# Fitting a Three-Helix Minibinder to a Mixed Greasy and Polar Surface

The target is a nuclear transport factor 2 family protein from a Deltaproteobacteria bacterium. The site used here is a chemical patchwork: greasy and aromatic side chains lie beside amides, a positively charged arginine and stretches of exposed backbone. A binder must cover the greasy parts with well-fitted packing while still giving the polar parts partners. The starting design is a 66-residue minibinder that lays its first two helices on this surface.

Target sequence: MTPHPMLHEADVRAASAAWAEAIQRRDVAAAEQLLGAEYSLMAQGLGEMPRAQWLAGLPNYIVHSYEFTDVRVNIYGETAVVRGRYTQSATAFGVDRSGAMLVTDVWVRRDGRWQVVARHTSPL

Starting binder sequence: SEELKNYVLAIRPFVIQVLTDGSKISKEELYQKTLKDIEKGFKEKGGSPEDEELVKREFKEIIKNA

Folding the sequences together gives this model.
């Protein structure tokens, strides 16, 4: 059997990169296509932000620059875990969000596409 | 509306974090900074003046009660 995870890994890496770009462009329509229905962000100081709130706030989340490094992808069938270091210069509603953080993202493949269903961040 | 409710809820955690994390910013200064961002968002989206005033009022209550 051809290693299924290698094909999925490339697709997940592409989806993850597309999501970071959609966030920087504040492209709500593109982000909607990448977010699973149950998506939530869990972050220290912010608590849990469900999909509807995350999308509503995206137009006011300004990413001036970002870098996503040390990216690791683990494939478990139709589920993938993406980990890495994310560094950004950003503001949200006038509040500074700049800094480095460790990120864990859970992606699931549905209807022939990868959707992110959870993001957890920890500040460095 | 549901959209406005989600928008107010999206603002709240960022503001509360700043007020509770040892920041030296005053409530008034934070209010003015966030107000500018709210106004910019409504200008870009073309939202109604009534909806904008509702969001501003709800946000002011969040700051006051924090």
């Amino acid at each position: 059997m051809t290693p299924h995870p290698m094909l999925h890994e490339a697709d997940v890496r592409a989806a993850s990169a597309a999501w970071a770009e959609a966030i920087q462009r504040r492209d709500v329509a593109a982000a909607e296509q990448l977010l699973g229905a149950e998506y939530s962000l869990m972050a220290q100081g912010l608590g849990e932000m469900p999909r509807a709130q995350w999308l509503a706030g995206l137009p006011n989340y300004i990413v001036h620059s970002y870098e996503f490094t040390d990216v690791r992808v683990n494939i478990y069938g139709e589920t993938a875990v993406v980990r890495g270091r994310y560094t950004q210069s950003a503001t949200a509603f006038g509040v500074d969000r700049s800094g480095a953080m460790l990120v864990t993202d859970v992606w699931v493949r549905r209807d022939g596409r990868w959707q992110v269903v959870a993001r957890h961040t920890s500040p460095l | 509306s549901e959209e406005l409710k989600n928008y107010v809820l999206a603002i709240r955690p960022f503001v509360i974090q700043v007020l509770t994390d040892g920041s030296k910013i005053s409530k008034e200064e934070l209010y003015q900074k966030t107000l500018k961002d709210i106004e910019k968002g409504f200008k870009e989206k073309g939202g109604s003046p009534e909806d904008e005033e509702l969001v501003k009022r709800e946000f002011k209550e969040i700051i006051k009660n924090a």

No laboratory measurements stand behind what follows; the structures and the binding effects are both computational predictions. Each step changed the parent sequence, meaning the best design so far, and a change was carried forward only if the result ranked higher.

## Helix 2 beside the target's Phe93

The first step was T34I. Binder Thr34, on helix 2, used its side chain to hydrogen-bond to the backbone of target Phe93. The change to isoleucine removed that polar group and added greasy bulk. It was predicted to improve binding, and T34I joined the parent sequence. Ile34 made only light contact with target Phe93 and Val95, while binder Gln17 now packed on target Leu46. A greasy side chain probably suits these greasy neighbors better, although the contact was slim.

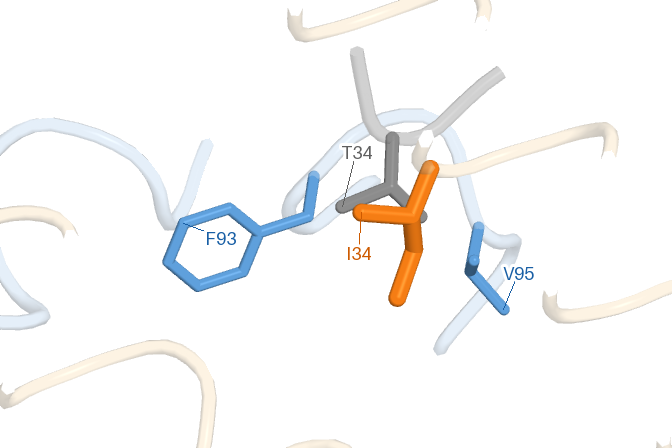
Close-up of T34I, with the old side chain in gray, the new one in orange and target residues Phe93 and Val95 in blue. Throughout, dashed lines are the polar contacts of just the one model drawn; a bond that most other predictions lack is treated as absent in the text.

## Helix 1 and the loop that follows it

Next came D21E. Binder Asp21 sits in the loop after helix 1, where its backbone hydrogen-bonded to target Gln44 and its acidic side chain formed a salt bridge with target Arg97. Glutamate keeps the charge but is longer. The variant ranked far lower, and the parent sequence stayed as it was. The model could not place Glu21 reliably, so its contacts cannot be read. Since the charge was unchanged, the extra length is the likelier problem.

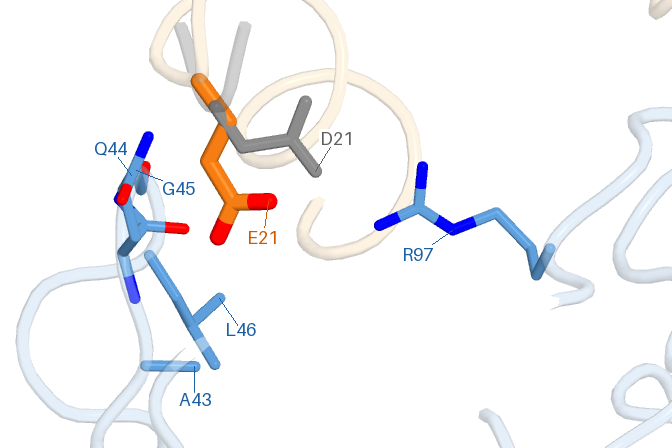
Close-up of D21E, the variant laid onto the earlier design's pose, with target residues Ala43, Gln44, Gly45, Leu46 and Arg97.

The following step, N6W, changed a residue near the start of helix 1. Binder Asn6 lightly touched target Ala56, and tryptophan offered a much larger aromatic surface. The change was expected to hurt binding badly and was dropped. Here too the model gave no dependable placement for the new side chain; its sheer bulk may have been too much for this spot.

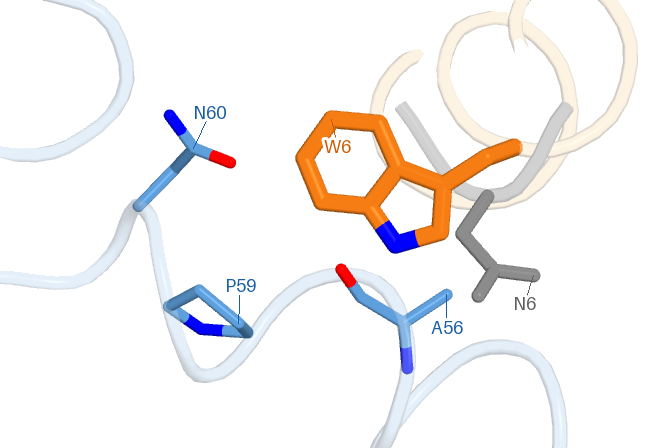
Close-up of N6W, with target residues Ala56, Pro59 and Asn60.

At the far end of the same helix, T20E replaced binder Thr20, whose side chain hydrogen-bonded to the backbone of target Gly45. Glutamate is longer and negatively charged. Binding was predicted to be strongly impaired, so threonine was kept. Glu20 held no lasting contact with the target, and binder Tyr7 no longer packed on target Asn60. Loss of the threonine's hydrogen bond is a plausible part of the cost.

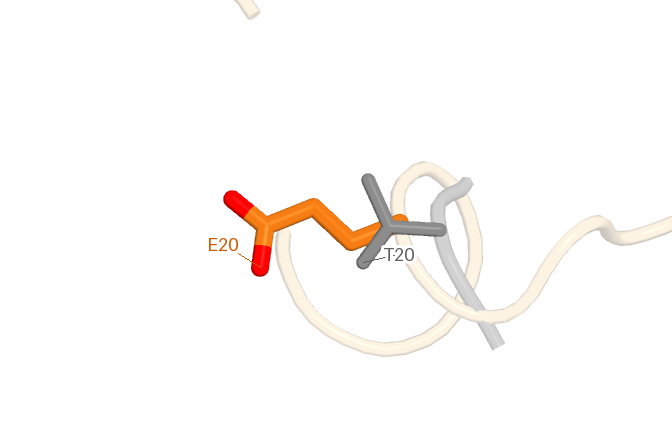
Close-up of T20E, the old binder laid onto the new pose, with no target residue close enough to be drawn.

## Helices 2 and 3

K33H + D37I altered two helix 2 residues together. Binder Lys33 packed on target Val95, and binder Asp37 packed on target Phe93. The pair ranked far below the parent sequence and was not kept. His33 only grazed target Phe93 and Gly94, whereas Ile37 still packed on Phe93. Binder Tyr7 lost its packing on target Asn60 and Phe93. The weaker contact at position 33 may have contributed, but this step cannot divide the blame between the two changes.

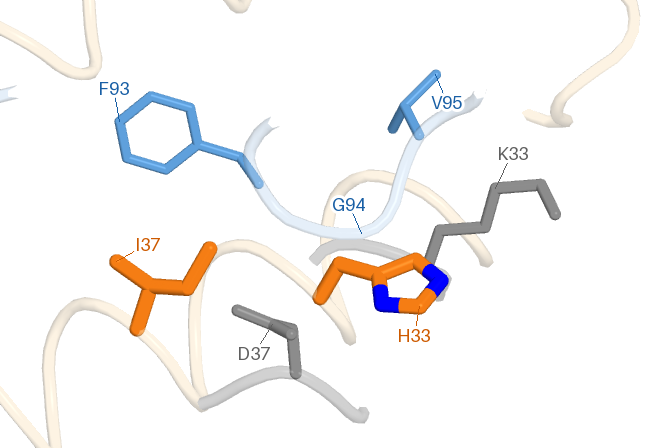
Close-up of K33H + D37I, with target residues Phe93, Gly94 and Val95.

I63M moved to helix 3, where binder Ile63 had no steady contact with the target. Methionine is also greasy, but more flexible. The change was predicted to improve binding, and it became part of the parent sequence. Met63 did not touch the target steadily either. Elsewhere, binder Tyr7 gained a hydrogen bond to target Asn60, and the backbones of binder Gln17 and target Gly45 became hydrogen-bonded. An indirect effect through the binder's own packing is possible, but the contacts do not establish it.

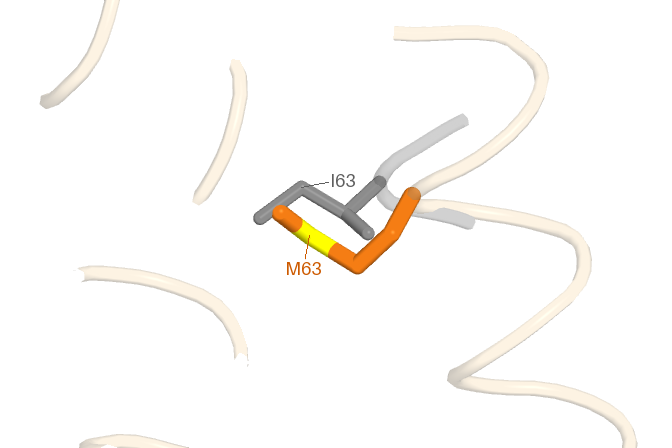
Close-up of I63M, with no target residue close enough to be drawn.

## Along helix 1

A10F enlarged a small residue. Binder Ala10 packed on target Gln53, and phenylalanine could reach further. The result ranked about level with the parent sequence, so alanine stayed. Phe10 packed on target Met49, Gln53, Gly57 and Phe93, yet binder Tyr7 lost its contacts with target Ala56 and Asn60. The new aromatic packing may simply have been offset by those losses.

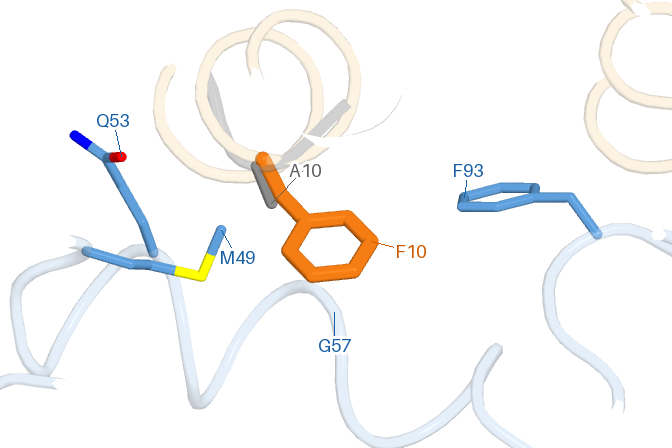
Close-up of A10F, with target residues Met49, Gln53, Gly57 and Phe93.

In I16M, the old residue, binder Ile16, just reached target Gly45. Swapping it for methionine was predicted to make no real difference, and the parent sequence was retained. Met16 touched Gly45 just as lightly, which fits the exchange of one greasy side chain for another at the edge of the interface.

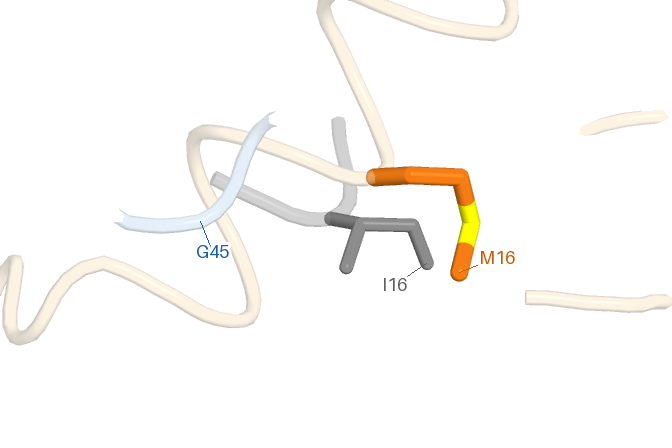
Close-up of I16M, with target residue Gly45.

I11V + D21K joined a small trim to a reversal of charge. Binder Ile11 packed on target Phe93, while binder Asp21 held its salt bridge with target Arg97. The double change was expected to hurt binding severely and was rejected. Neither new residue could be placed with confidence. Putting a positive lysine near a positive arginine is a likely cause, though this step did not test the changes separately.

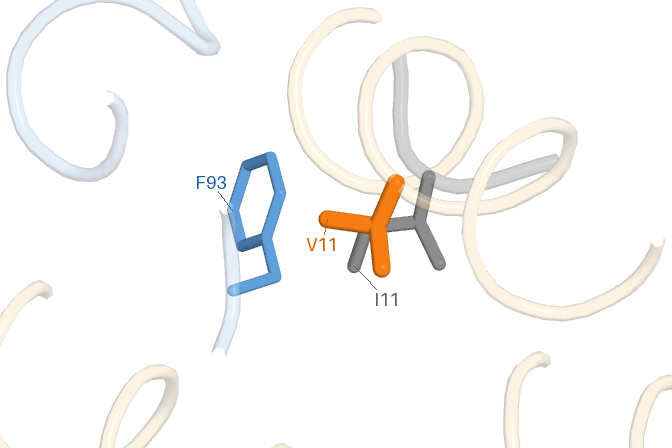
Close-up of I11V + D21K, with target residue Phe93.

V18I added a single carbon to binder Val18, which packed on target Val95. Despite its modest size, the change ranked far lower, and valine remained. Ile18 kept the packing on Val95 and added target Arg97, while binder Tyr7 lost its contacts with target Ala56 and Asn60. Those same losses accompanied A10F at no clear predicted cost, so the contacts do not explain the size of this drop.

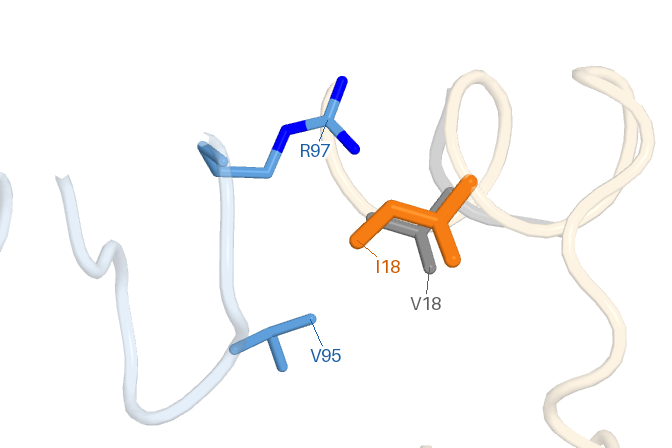
Close-up of V18I, with target residues Val95 and Arg97.

A10G returned to binder Ala10, still packed on target Gln53, and removed its side chain altogether. The outcome was again about even, and alanine was kept. Gly10 made slight contact with target Met49 and Gln53. With both a larger and a smaller residue tolerated, position 10 appears to carry little of the predicted binding.

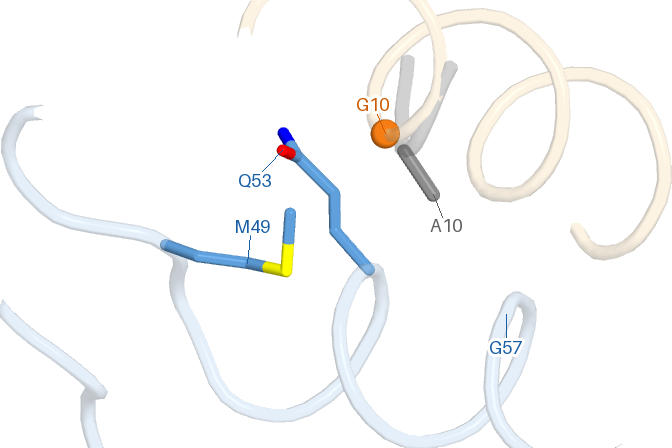
Close-up of A10G, with target residues Met49, Gln53 and Gly57.

## Helices 1 and 2 around the greasy patch

Y7T + K33H changed both helices. Binder Tyr7 packed on target Ala56, Asn60 and Phe93 and hydrogen-bonded to Asn60; binder Lys33 packed on target Val95. Binding was predicted to be strongly impaired, and neither change was adopted. Thr7 made only faint contact with Asn60 and Phe93. His33 still packed on Val95 and its side chain hydrogen-bonded to the backbone of target Gly94. Loss of the tyrosine's broad aromatic ring is a reasonable suspect, but the changes came as a pair.

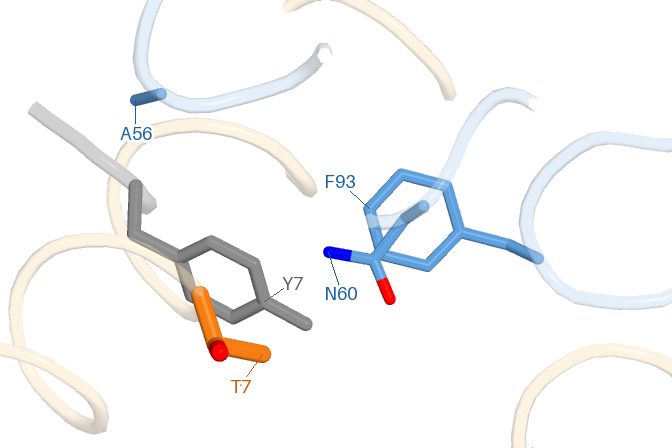
Close-up of Y7T + K33H, with target residues Ala56, Asn60 and Phe93.

P13N + F14M worked at the middle of helix 1. Binder Pro13 packed on target Leu46 and Met49, and binder Phe14 packed on target Ala92, Phe93, Val95 and Arg97. The pair ranked much the same as the parent sequence, which was left unchanged. Asn13 kept its predecessor's packing and added a hydrogen bond to target Gln53, while Met14 kept only Phe93 and Val95. A polar gain may have balanced an aromatic loss, but the two were not tested apart.

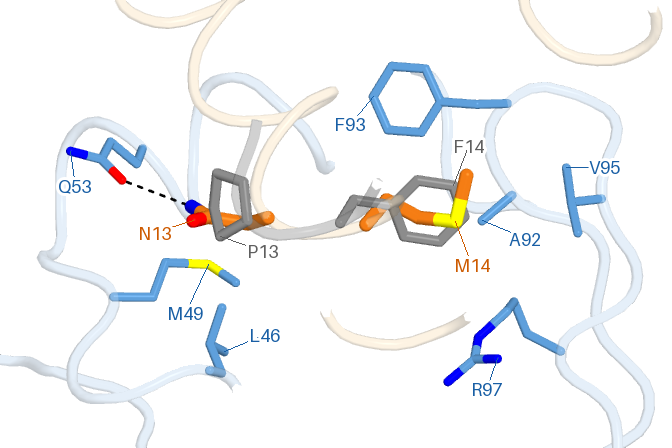
Close-up of P13N + F14M, with target residues Leu46, Met49, Gln53, Ala92, Phe93, Val95 and Arg97.

P13V + Q17W kept position 13 greasy and put a large aromatic ring at position 17. Binder Pro13 again packed on target Leu46 and Met49. Binder Gln17 packed on target Gly45 and Leu46, and hydrogen-bonded to Arg97 and to the backbones of Gln44 and Gly45. No meaningful change in binding was predicted, so the parent sequence stood. Val13 preserved the old packing; Trp17 gave up the hydrogen bonds and packed on target Leu46, Tyr61 and Arg97. Packing may have roughly paid for the lost polar contacts.

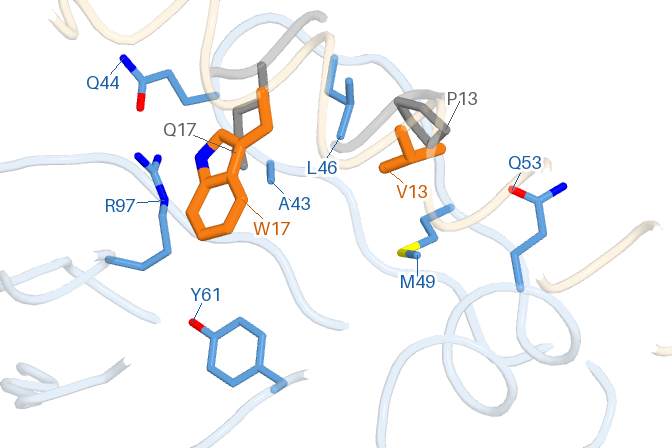
Close-up of P13V + Q17W, with target residues Ala43, Gln44, Leu46, Met49, Gln53, Tyr61 and Arg97.

K33R tested binder Lys33, packed on target Val95, against another positively charged residue. The variant ranked lower, and lysine was kept. Arg33's side chain hydrogen-bonded to the backbone of target Gly94 but no longer packed on Val95, and binder Tyr7 lost its contacts with target Ala56 and Asn60. Charge was conserved, so the lost packing is a more likely reason.

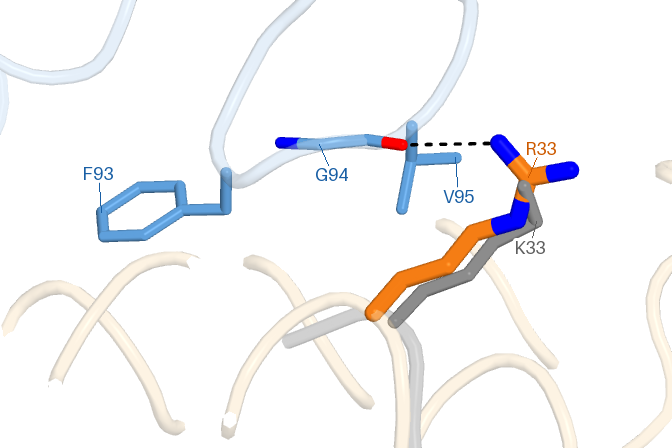
Close-up of K33R, with target residues Phe93, Gly94 and Val95.

I11V + P13R paired a slight trim with a long, charged side chain. Binder Ile11 packed on target Phe93, and binder Pro13 on target Leu46 and Met49. Together the changes were predicted to improve binding, and both entered the parent sequence. Val11 still packed on Phe93. Arg13 kept both greasy contacts while its side chain hydrogen-bonded to target Gln53 and to the backbones of target Leu46 and Glu48. These added polar contacts probably helped, although the step did not isolate Arg13 from Val11.

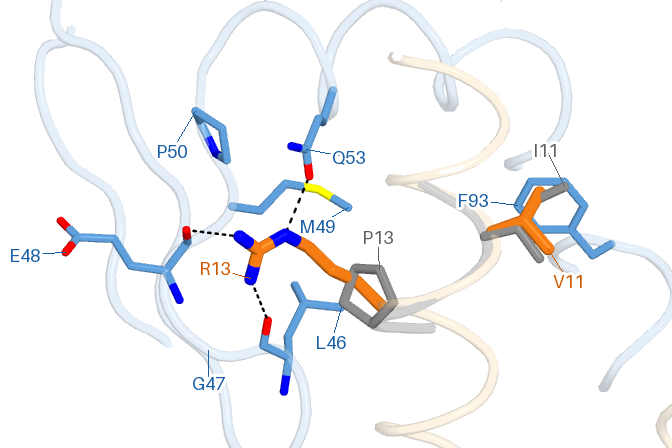
Close-up of I11V + P13R, with target residues Leu46, Gly47, Glu48, Met49, Pro50, Gln53 and Phe93.

That sequence was the best overall. It carries T34I, I63M, I11V and P13R, and is predicted to bind far better than the starting design.

Final binder sequence: SEELKNYVLAVRRFVIQVLTDGSKISKEELYQKILKDIEKGFKEKGGSPEDEELVKREFKEIMKNA

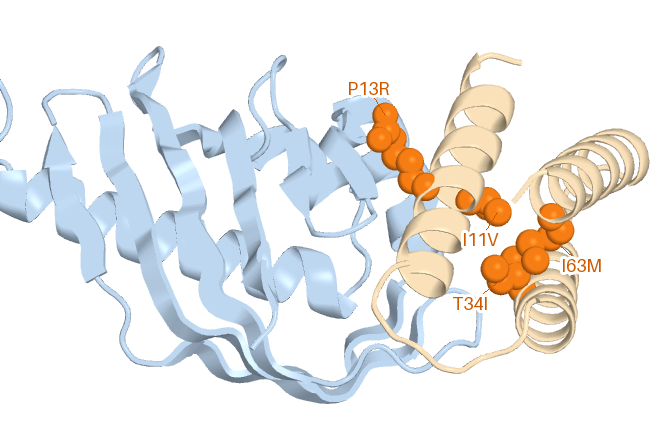
The whole final complex, with the target in pale blue, the binder in pale orange and the side chains that differ from the start shown as orange spheres.

## What this target wants from a binder

The predictions favor a greasy face on the binder, edged with precisely placed polar groups. Around target Phe93 and Val95, they favor isoleucine at position 34, valine rather than isoleucine at 18, and lysine rather than arginine at 33. Histidine at 33 appeared only in poorly ranked pairs, so its own effect is unsettled. Valine at 11 is compatible with the best design, which suggests that D21K did most of the damage when the two were paired.

Near target Arg97, position 21 favors a short acidic side chain: the longer glutamate ranked far lower, as did the pair containing lysine. Threonine at 20 is favored over glutamate. At position 13, arginine combines greasy packing with hydrogen bonds to Gln53 and exposed backbone, though its benefit was seen only alongside I11V.

Tyrosine at 7 offers both an aromatic surface and a hydrogen bond to target Asn60, and keeping it looks prudent, even though its replacement was never tested alone. Position 10 tolerates glycine, alanine or phenylalanine, and position 16 accepts isoleucine or methionine, so neither looks like a strong lever. Tryptophan at position 6 is best avoided. Finally, I63M is a reminder that a residue away from the interface can shift the prediction without the contacts showing why.